Target, a carboxymuconolactone decarboxylase family protein from Actinomycetes: MLSTGPDAAPSPLPAHVAAQADELDPHFGEYLRLQSRMRSVSGPGTLTVRERAFATMSVDVHYQTLEESFEVHVRRALGAGATEQDVRAVLRFNAQFGTTRAWRAWKALNALLVTA

Starting minibinder: SDKVEILSVYEGPDVTAAKFEYKGKRYILYIYYEDGKETAVLFEVDEDKKSVTIVDKEDAKEVIKKAKEALEKRFQ

Predicted starting complex, target first:
């Protein structure tokens, strides 16, 4: 039981996600909980939300996970104060590691930033 | 109408994203889960300007509240 009442400590995962993960594989659920805790660390020697979002966007570029994963990471960056110019700069920086992958990510980003 | 019309929902292990309409406007809400903390970020879609822009946190409060209520009913 990660939460047992109105005064209980916050759990690392929403209840419905925890239930799904534990049904699928409790060991994978432990990883999701650790991942969630690692994203909340702050202070000297840690990454800000914006920095983490840029890092995960970069991973999405190189694994070509350019659908929901990329979308949620780009939107996290924008929600943390990044501008459209900043997120485009991240993709531009990643072109040094593979221009075709970065080009495809640039097209995906355009679709996220405009509705046309 | 004062009701939220949910158009689609994406659920990942650490984020829920919902597209919806409310009071004649189209929105996308992202709820990020980070060790028990929820961070909600709201975007407004303007089809005429072909833009998707963040809604300032103070202006977003009512819309986020209504959208979360609709999402909770959907998960029941």

All structures and effects on binding described here were computed predictions, presumably reasonable guesses, and none was measured.

## Candidate 1: Glu11

Leucine in place of Glu11, on the binder's first strand, was predicted to bind far worse than the starting design, which remained the template for further replacements. The glutamate had only grazed target His16 and Gln20, yet the leucine variant could not be placed reliably on the target. Such faint contacts did not explain so large a loss.

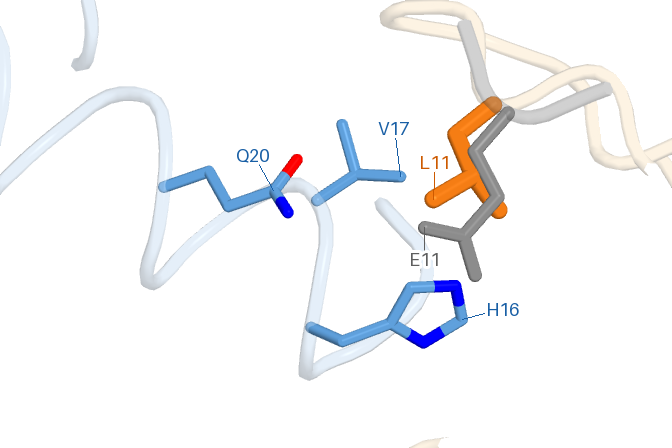
Leucine (orange) in place of binder Glu11 (gray), with target His16, Val17 and Gln20 in blue. The close-ups each come from a single predicted structure, whose polar contacts are dashed; some don't hold up in repeat predictions, and the text doesn't count them.

## Candidate 2: Glu34

With arginine in place of Glu34, the binder was expected to bind much less avidly, and the replacement was dropped. On the third strand, Glu34 had formed a salt bridge with target Arg76; the variant had no dependable binding mode. Reversing the charge probably turned an attraction into a repulsion.

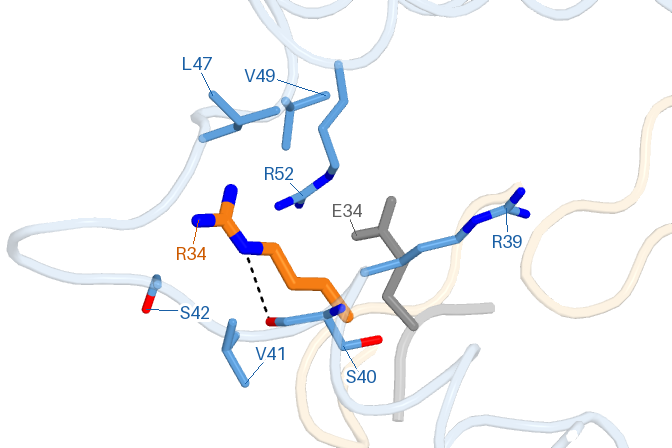
Arginine in place of binder Glu34, with target residues including Arg39, Ser40 and Arg52.

## Candidate 3: Asp35

The binder with glycine in place of Asp35 was predicted to bind more avidly than the template, and took over that role. In this loop, aspartate had rested against target Arg37 and hydrogen-bonded through its backbone to target Ser36. Glycine gave up the Arg37 contact, kept the bond and added a backbone-to-backbone one with Ser36. Elsewhere, binder Lys50 lost its contact with target Ala116. Glycine tolerates unusual backbone angles, which may have let the loop fit Ser36 more closely.

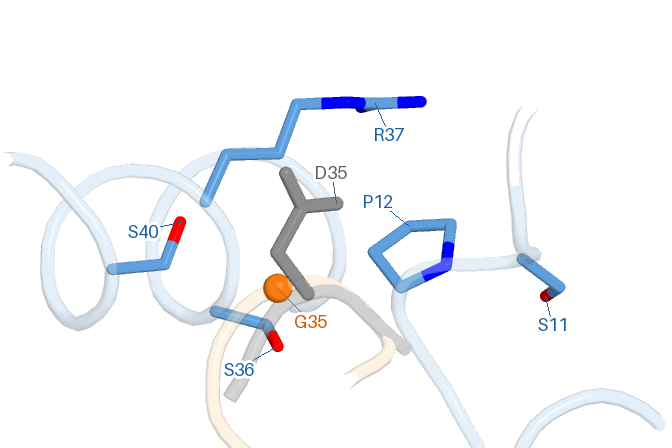
Glycine in place of binder Asp35, with target Ser36, Arg37 and Ser40.

## Candidate 4: Phe75

The next model had asparagine in place of Phe75, which appeared to impair predicted binding and was not kept. The phenylalanine, on the binder's helix, had lain against target His16, which asparagine hardly reached. Binder Tyr33 gained a backbone hydrogen bond to target Ser36, while binder Lys50 lost its backbone pairing with target Thr115. A small polar amide was plausibly a poor substitute for the broad ring.

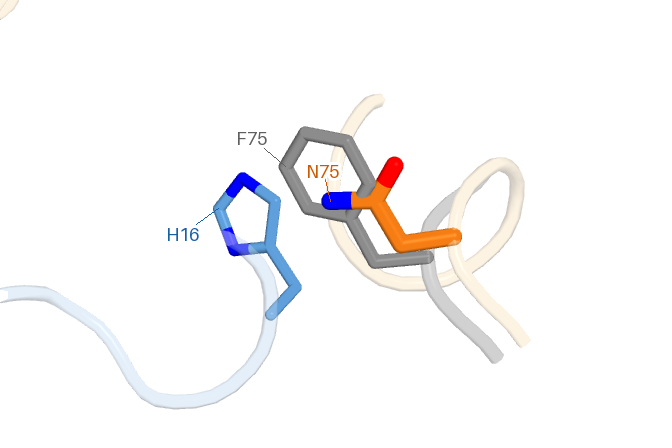
Asparagine in place of binder Phe75, with target His16.

## Candidate 5: Glu11 and Tyr32

Glutamine in place of Glu11 and phenylalanine in place of Tyr32 together gave worse computed binding than the template, and neither was retained. Gln11 gained a hydrogen bond to target His16. On the third strand, Tyr32 had contacted target Val72 and Arg76 and hydrogen-bonded to their backbone; phenylalanine, lacking the hydroxyl, simply lay against target Arg75 and Arg76.

Binder Tyr30, Thr39 and Phe75 also lost their packing with target Val72, Arg76 and His16, respectively. The missing hydroxyl was a plausible cause, but neither replacement was tested alone.

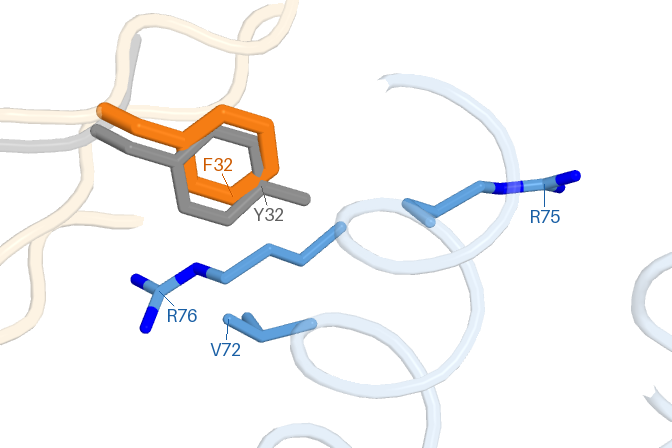
Phenylalanine in place of binder Tyr32, with target Val72, Arg75 and Arg76.

## Candidate 6: Tyr30

With lysine in place of Tyr30, predicted binding fell sharply, and the template stood. This third-strand tyrosine had covered Glu71, Val72 and Arg75 on a target helix, hydrogen-bonding to both charged residues. No convincing complex emerged for the variant. Lysine could in principle have paired with Glu71, but it probably lacked the ring's packing surface and brought a like charge near Arg75.

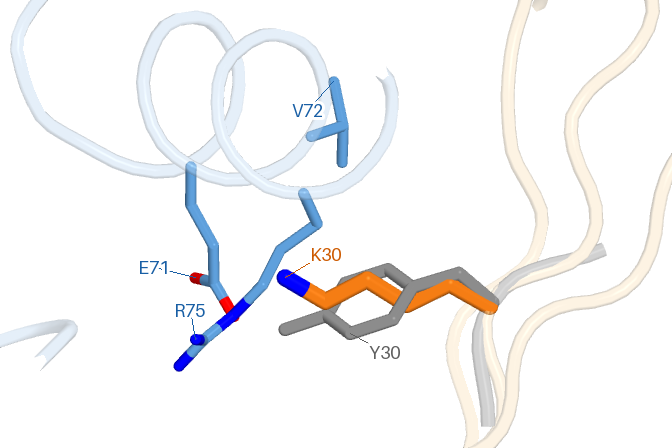
Lysine in place of binder Tyr30, overlaid on the template's pose, with target Glu71, Val72 and Arg75.

## Candidate 7: Val52

The binder with leucine in place of Val52 was expected to bind far less avidly than the template and was set aside. Valine, on the fifth strand, had sat against target Arg75, whereas the variant's position on the target was uncertain. Leucine reaches farther and favors strands less than valine does, so crowding or a disturbed strand may have been responsible.

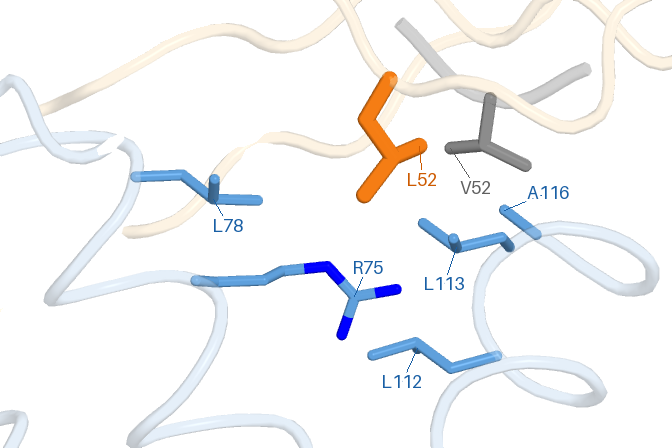
Leucine in place of binder Val52, with target Arg75, Leu78, Leu112 and Leu113.

## Candidate 8: Glu34

Modeled here was lysine in place of Glu34, which appeared to impair binding severely and was discarded. In the template, the glutamate lay against target Arg39 as well as bridging to target Arg76. The lysine variant found no well-defined placement. As with arginine earlier, a positive side chain seemed unsuited to a site flanked by target arginines.

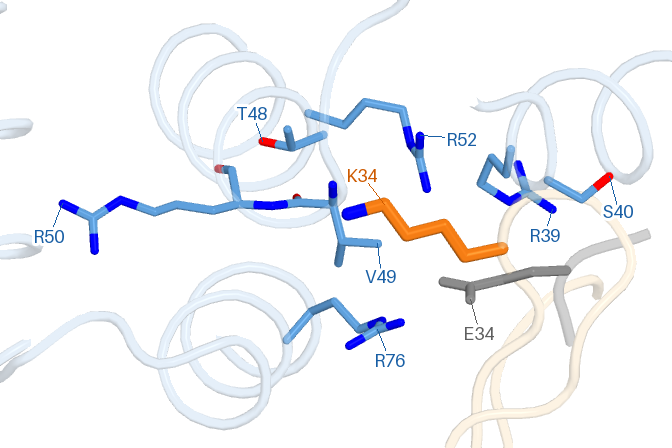
Lysine in place of binder Glu34, superimposed on the template's pose, with target Arg39, Arg52 and Arg76.

## Candidate 9: Tyr32

Against the template, glutamate in place of Tyr32 came out far worse in predicted binding and was not carried forward. Tyrosine's packing and hydrogen bonds at target Val72 and Arg76 gave way to an unreliable complex. Although an acid might seem a good partner for Arg76, the site apparently favored a ring whose hydroxyl could reach the target backbone.

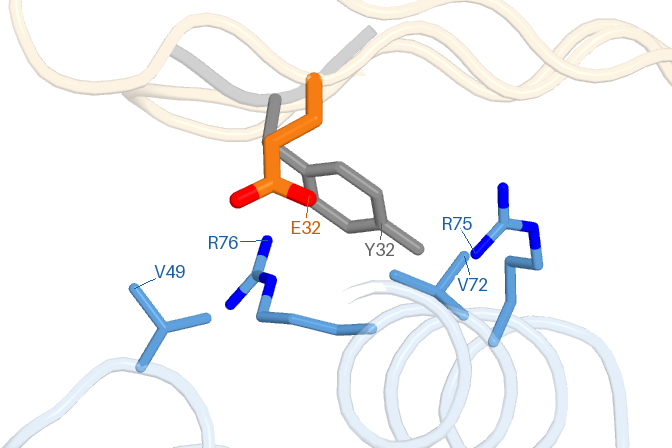
Glutamate in place of binder Tyr32, with target Val72, Arg75 and Arg76.

## Candidate 10: Ser51

With arginine in place of Ser51, the binder was predicted to bind more avidly, and Arg51 joined Gly35 in the template. The fifth-strand serine had merely brushed target Leu113, while arginine formed a salt bridge with target Glu84. The long, positive side chain probably helped by reaching a charged partner from a position that had contributed little.

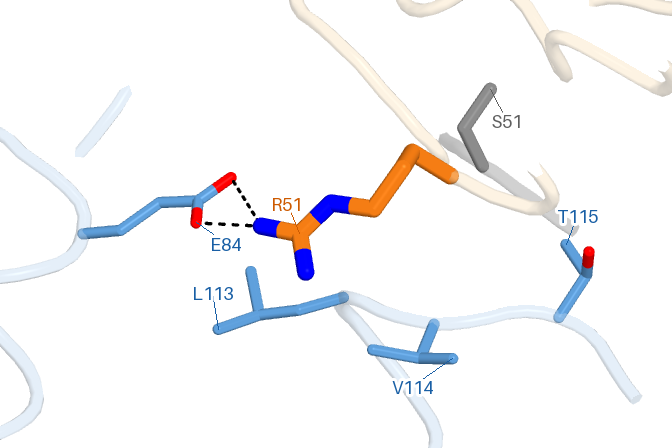
Arginine in place of binder Ser51, with target Glu84, Leu113 and Thr115.

## Candidate 11: Tyr10 and Pro13

The binder with arginine in place of Tyr10 and tryptophan in place of Pro13 was expected to bind more avidly than the template, and both replacements were carried forward. On the first strand, Arg10 preserved tyrosine's packing against target Glu68 and added salt bridges to target Glu68 and Glu71. In the following loop, proline had contacted only target Leu32, whereas tryptophan spread across target Leu13, Val17, Leu32, Gln35 and Arg39. Charge pairing, wider packing or both could have produced the gain.

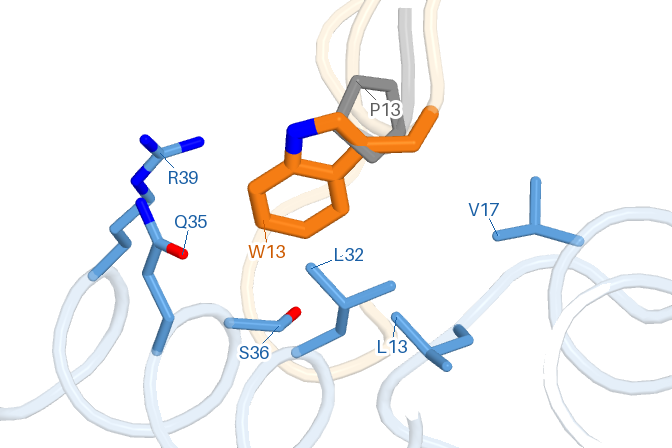
Tryptophan in place of binder Pro13, with target Leu13, Val17, Leu32, Gln35 and Arg39.

## Candidate 12: Glu11 and Tyr30

This model combined asparagine in place of Glu11 with arginine in place of Tyr30, and the pair greatly impaired predicted binding. Neither was kept. Glu11 had only skimmed target His16, while Tyr30 had engaged target Glu71, Val72 and Arg75; the variant yielded no trustworthy arrangement. Exchanging the ring for a positive charge echoed candidate 6, but position 11 had also proved sensitive, so the cause remained open.

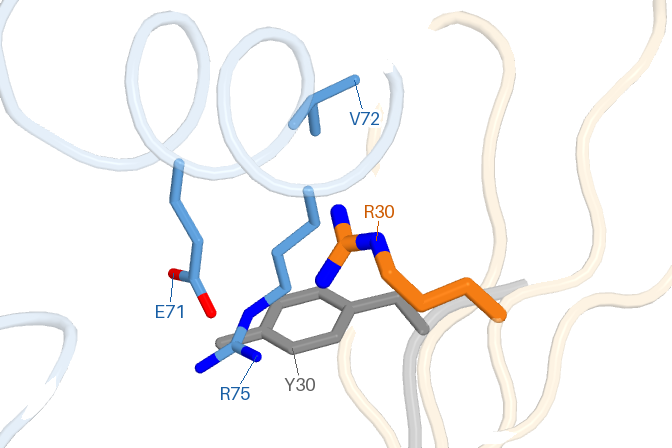
Arginine in place of binder Tyr30, with target Glu71, Val72 and Arg75.

## Candidate 13: Tyr32 and Phe43

Glutamine in place of Tyr32, together with tyrosine in place of Phe43, gave far worse computed binding than the template, which stayed unchanged. Tyr32 had bonded to the target backbone at Val72 and Arg76, and Phe43, on the fourth strand, had leaned on target Arg75 and Leu78. The new complex was too uncertain to assign contacts. Removing the ring at 32 or adding a hydroxyl near the nonpolar Leu78 could each have hurt.

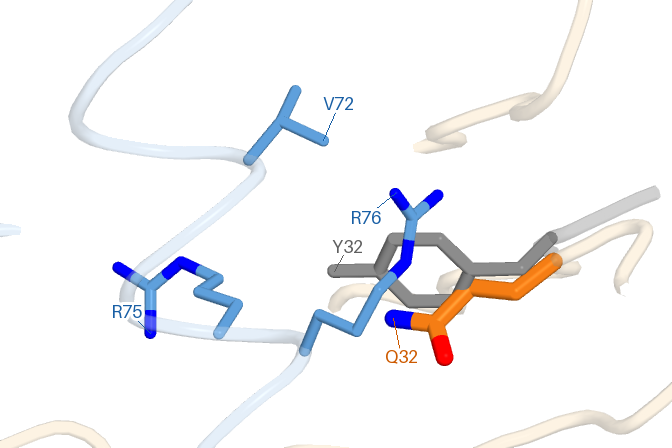
Glutamine in place of binder Tyr32, with target Val72, Arg75 and Arg76.

## Candidate 14: Glu11

With methionine in place of Glu11, the binder was predicted to bind much as before, and the template kept its glutamate. The marginal contact with target His16 disappeared, and methionine found no consistent partner. The negative charge therefore seemed dispensable, at least in this template, and the earlier result with leucine remained unexplained.

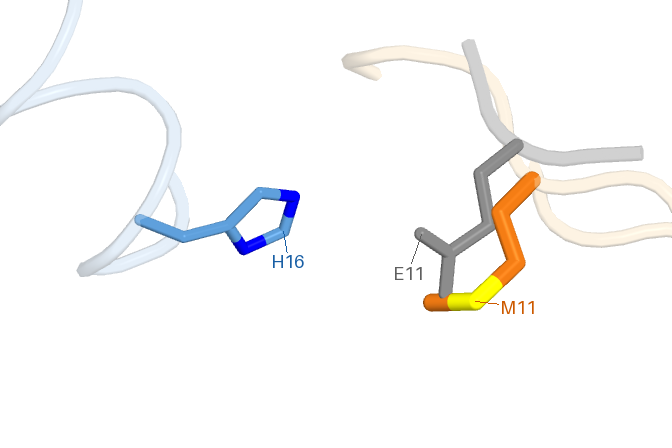
Methionine in place of binder Glu11, with target His16.

## Candidate 15: Asp14 and Tyr30

The binder with asparagine in place of Asp14 and leucine in place of Tyr30 was expected to bind much less avidly than the template and was dropped. It settled into no clear orientation on the target. Asparagine removed the charge behind the loop's salt bridge to target Arg39, and leucine could not reproduce tyrosine's hydrogen bonds to target Glu71 and Arg75. Either loss may have mattered.

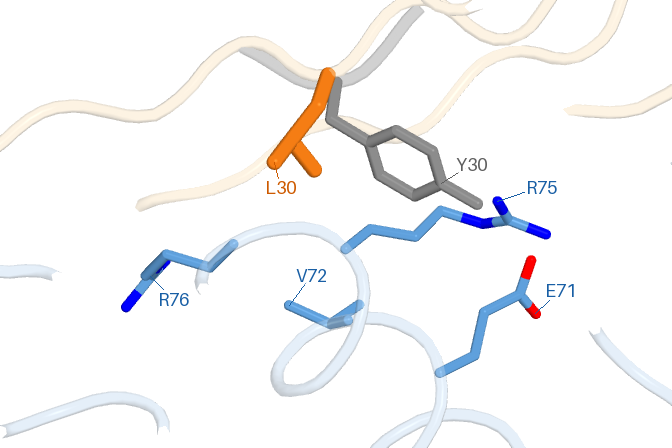
Leucine in place of binder Tyr30, with target Glu71, Val72, Arg75 and Arg76.

## Candidate 16: Val41

The replacement modeled in this case was threonine in place of Val41, and it appeared to leave binding essentially unaffected. The template retained valine. Both side chains rested on target Gly79 from the fourth strand. They share a small, branched shape, which suggested that fit mattered more here than polarity.

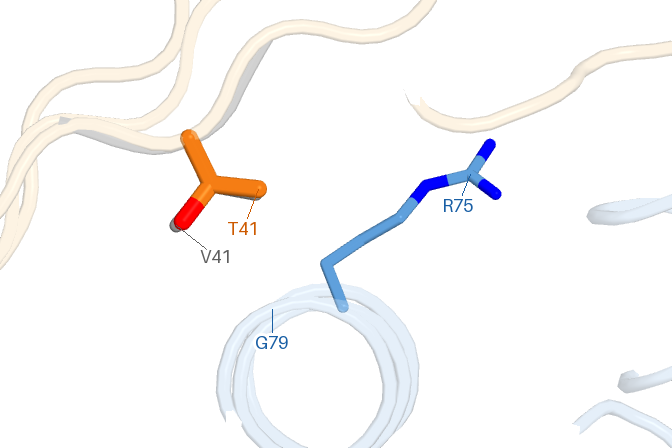
Threonine in place of binder Val41, with target Arg75 and Gly79.

## Candidate 17: Glu34

Lysine in place of Glu34, now in the template carrying Arg10, Trp13 and Arg51, was again predicted to bind far worse and was not adopted. The glutamate had still contacted target Arg39 and paired with target Arg76, and with lysine no credible binding mode remained. The interactions gained elsewhere apparently could not offset this charge reversal.

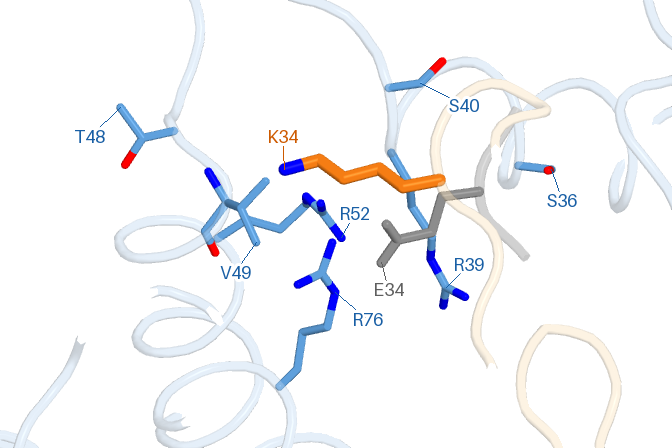
Lysine in place of binder Glu34, laid over the template's pose, with target Ser36, Arg39 and Arg76.

## Candidate 18: Trp13

With leucine in place of Trp13, the binder was expected to bind about as avidly as before, and tryptophan stayed in the template. Leucine kept the contact with target Val17 but not those with target Leu13, Leu32, Gln35 and Arg39. Tryptophan's broad footprint thus seemed unnecessary. This hinted at a role for binder Arg10 in candidate 11, although leucine and tryptophan might both have improved on proline.

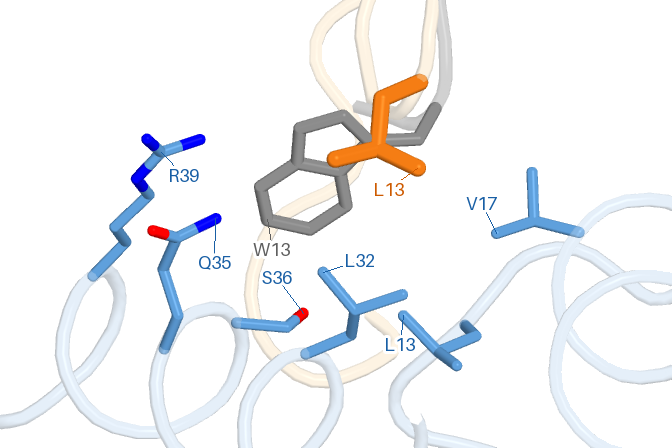
Leucine in place of binder Trp13, with target Leu13, Val17, Leu32, Gln35 and Arg39.

## Candidate 19: Arg10 and Arg51

The binder with methionine in place of Arg10 and serine in place of Arg51 was predicted to bind far less avidly than the template, so both arginines stayed. Methionine still lay against target Glu68, but the salt bridges to target Glu68 and Glu71 were gone. Serine traded the bridge to target Glu84 for glancing contacts with target Leu113 and Thr115.

Binder Glu11 also gained a hydrogen bond to target His16, and binder Trp13 lost its packing with target Val17. The result suggested that the salt bridges mattered, without separating their contributions.

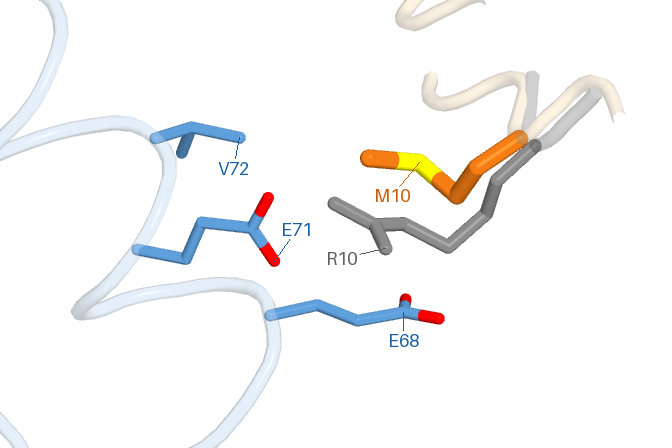
Methionine in place of binder Arg10, with target Glu68, Glu71 and Val72.

## Final design and target preferences

The best design overall was candidate 11: SDKVEILSVREGWDVTAAKFEYKGKRYILYIYYEGGKETAVLFEVDEDKKRVTIVDKEDAKEVIKKAKEALEKRFQ

It carried arginine in place of Tyr10, tryptophan in place of Pro13, glycine in place of Asp35 and arginine in place of Ser51. Its predicted binding was far better than that of the starting design, and its interface was modeled with confidence.

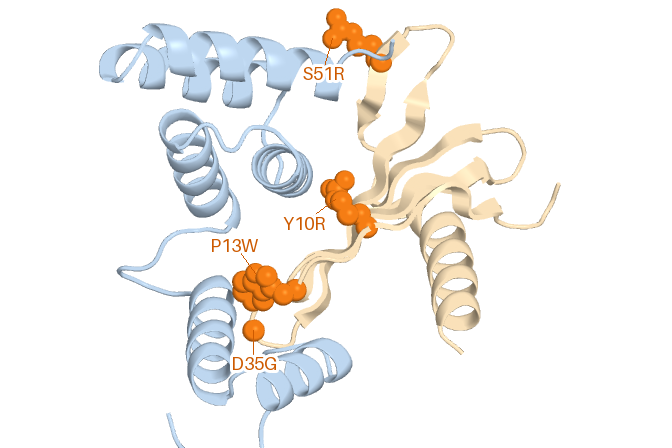
The final complex, with the target in pale blue, the binder in pale orange and the side chains that differ from the start as orange spheres.

The predictions favored an interface centered on the binder's third strand. Tyr30 and Tyr32 supplied rings and hydrogen bonds to the target helix spanning Glu71 to Arg76, and Glu34 supplied a negative charge for target Arg76. Around this core, they favored complementary charges: Arg51 facing target Glu84 and, on evidence from paired replacements only, Arg10 facing target Glu68 and Glu71 and Asp14 facing target Arg39.

Elsewhere on the binder, the models preferred glycine to aspartate at 35, valine to leucine at 52 and phenylalanine to asparagine at 75. Phe43 added packing but was never varied alone. Position 13 accepted tryptophan or leucine, and position 41 valine or threonine. The changes to avoid, by these predictions, were a positive charge at 34, loss of either central tyrosine, leucine at 11 or 52, and removal of Arg10 and Arg51 together.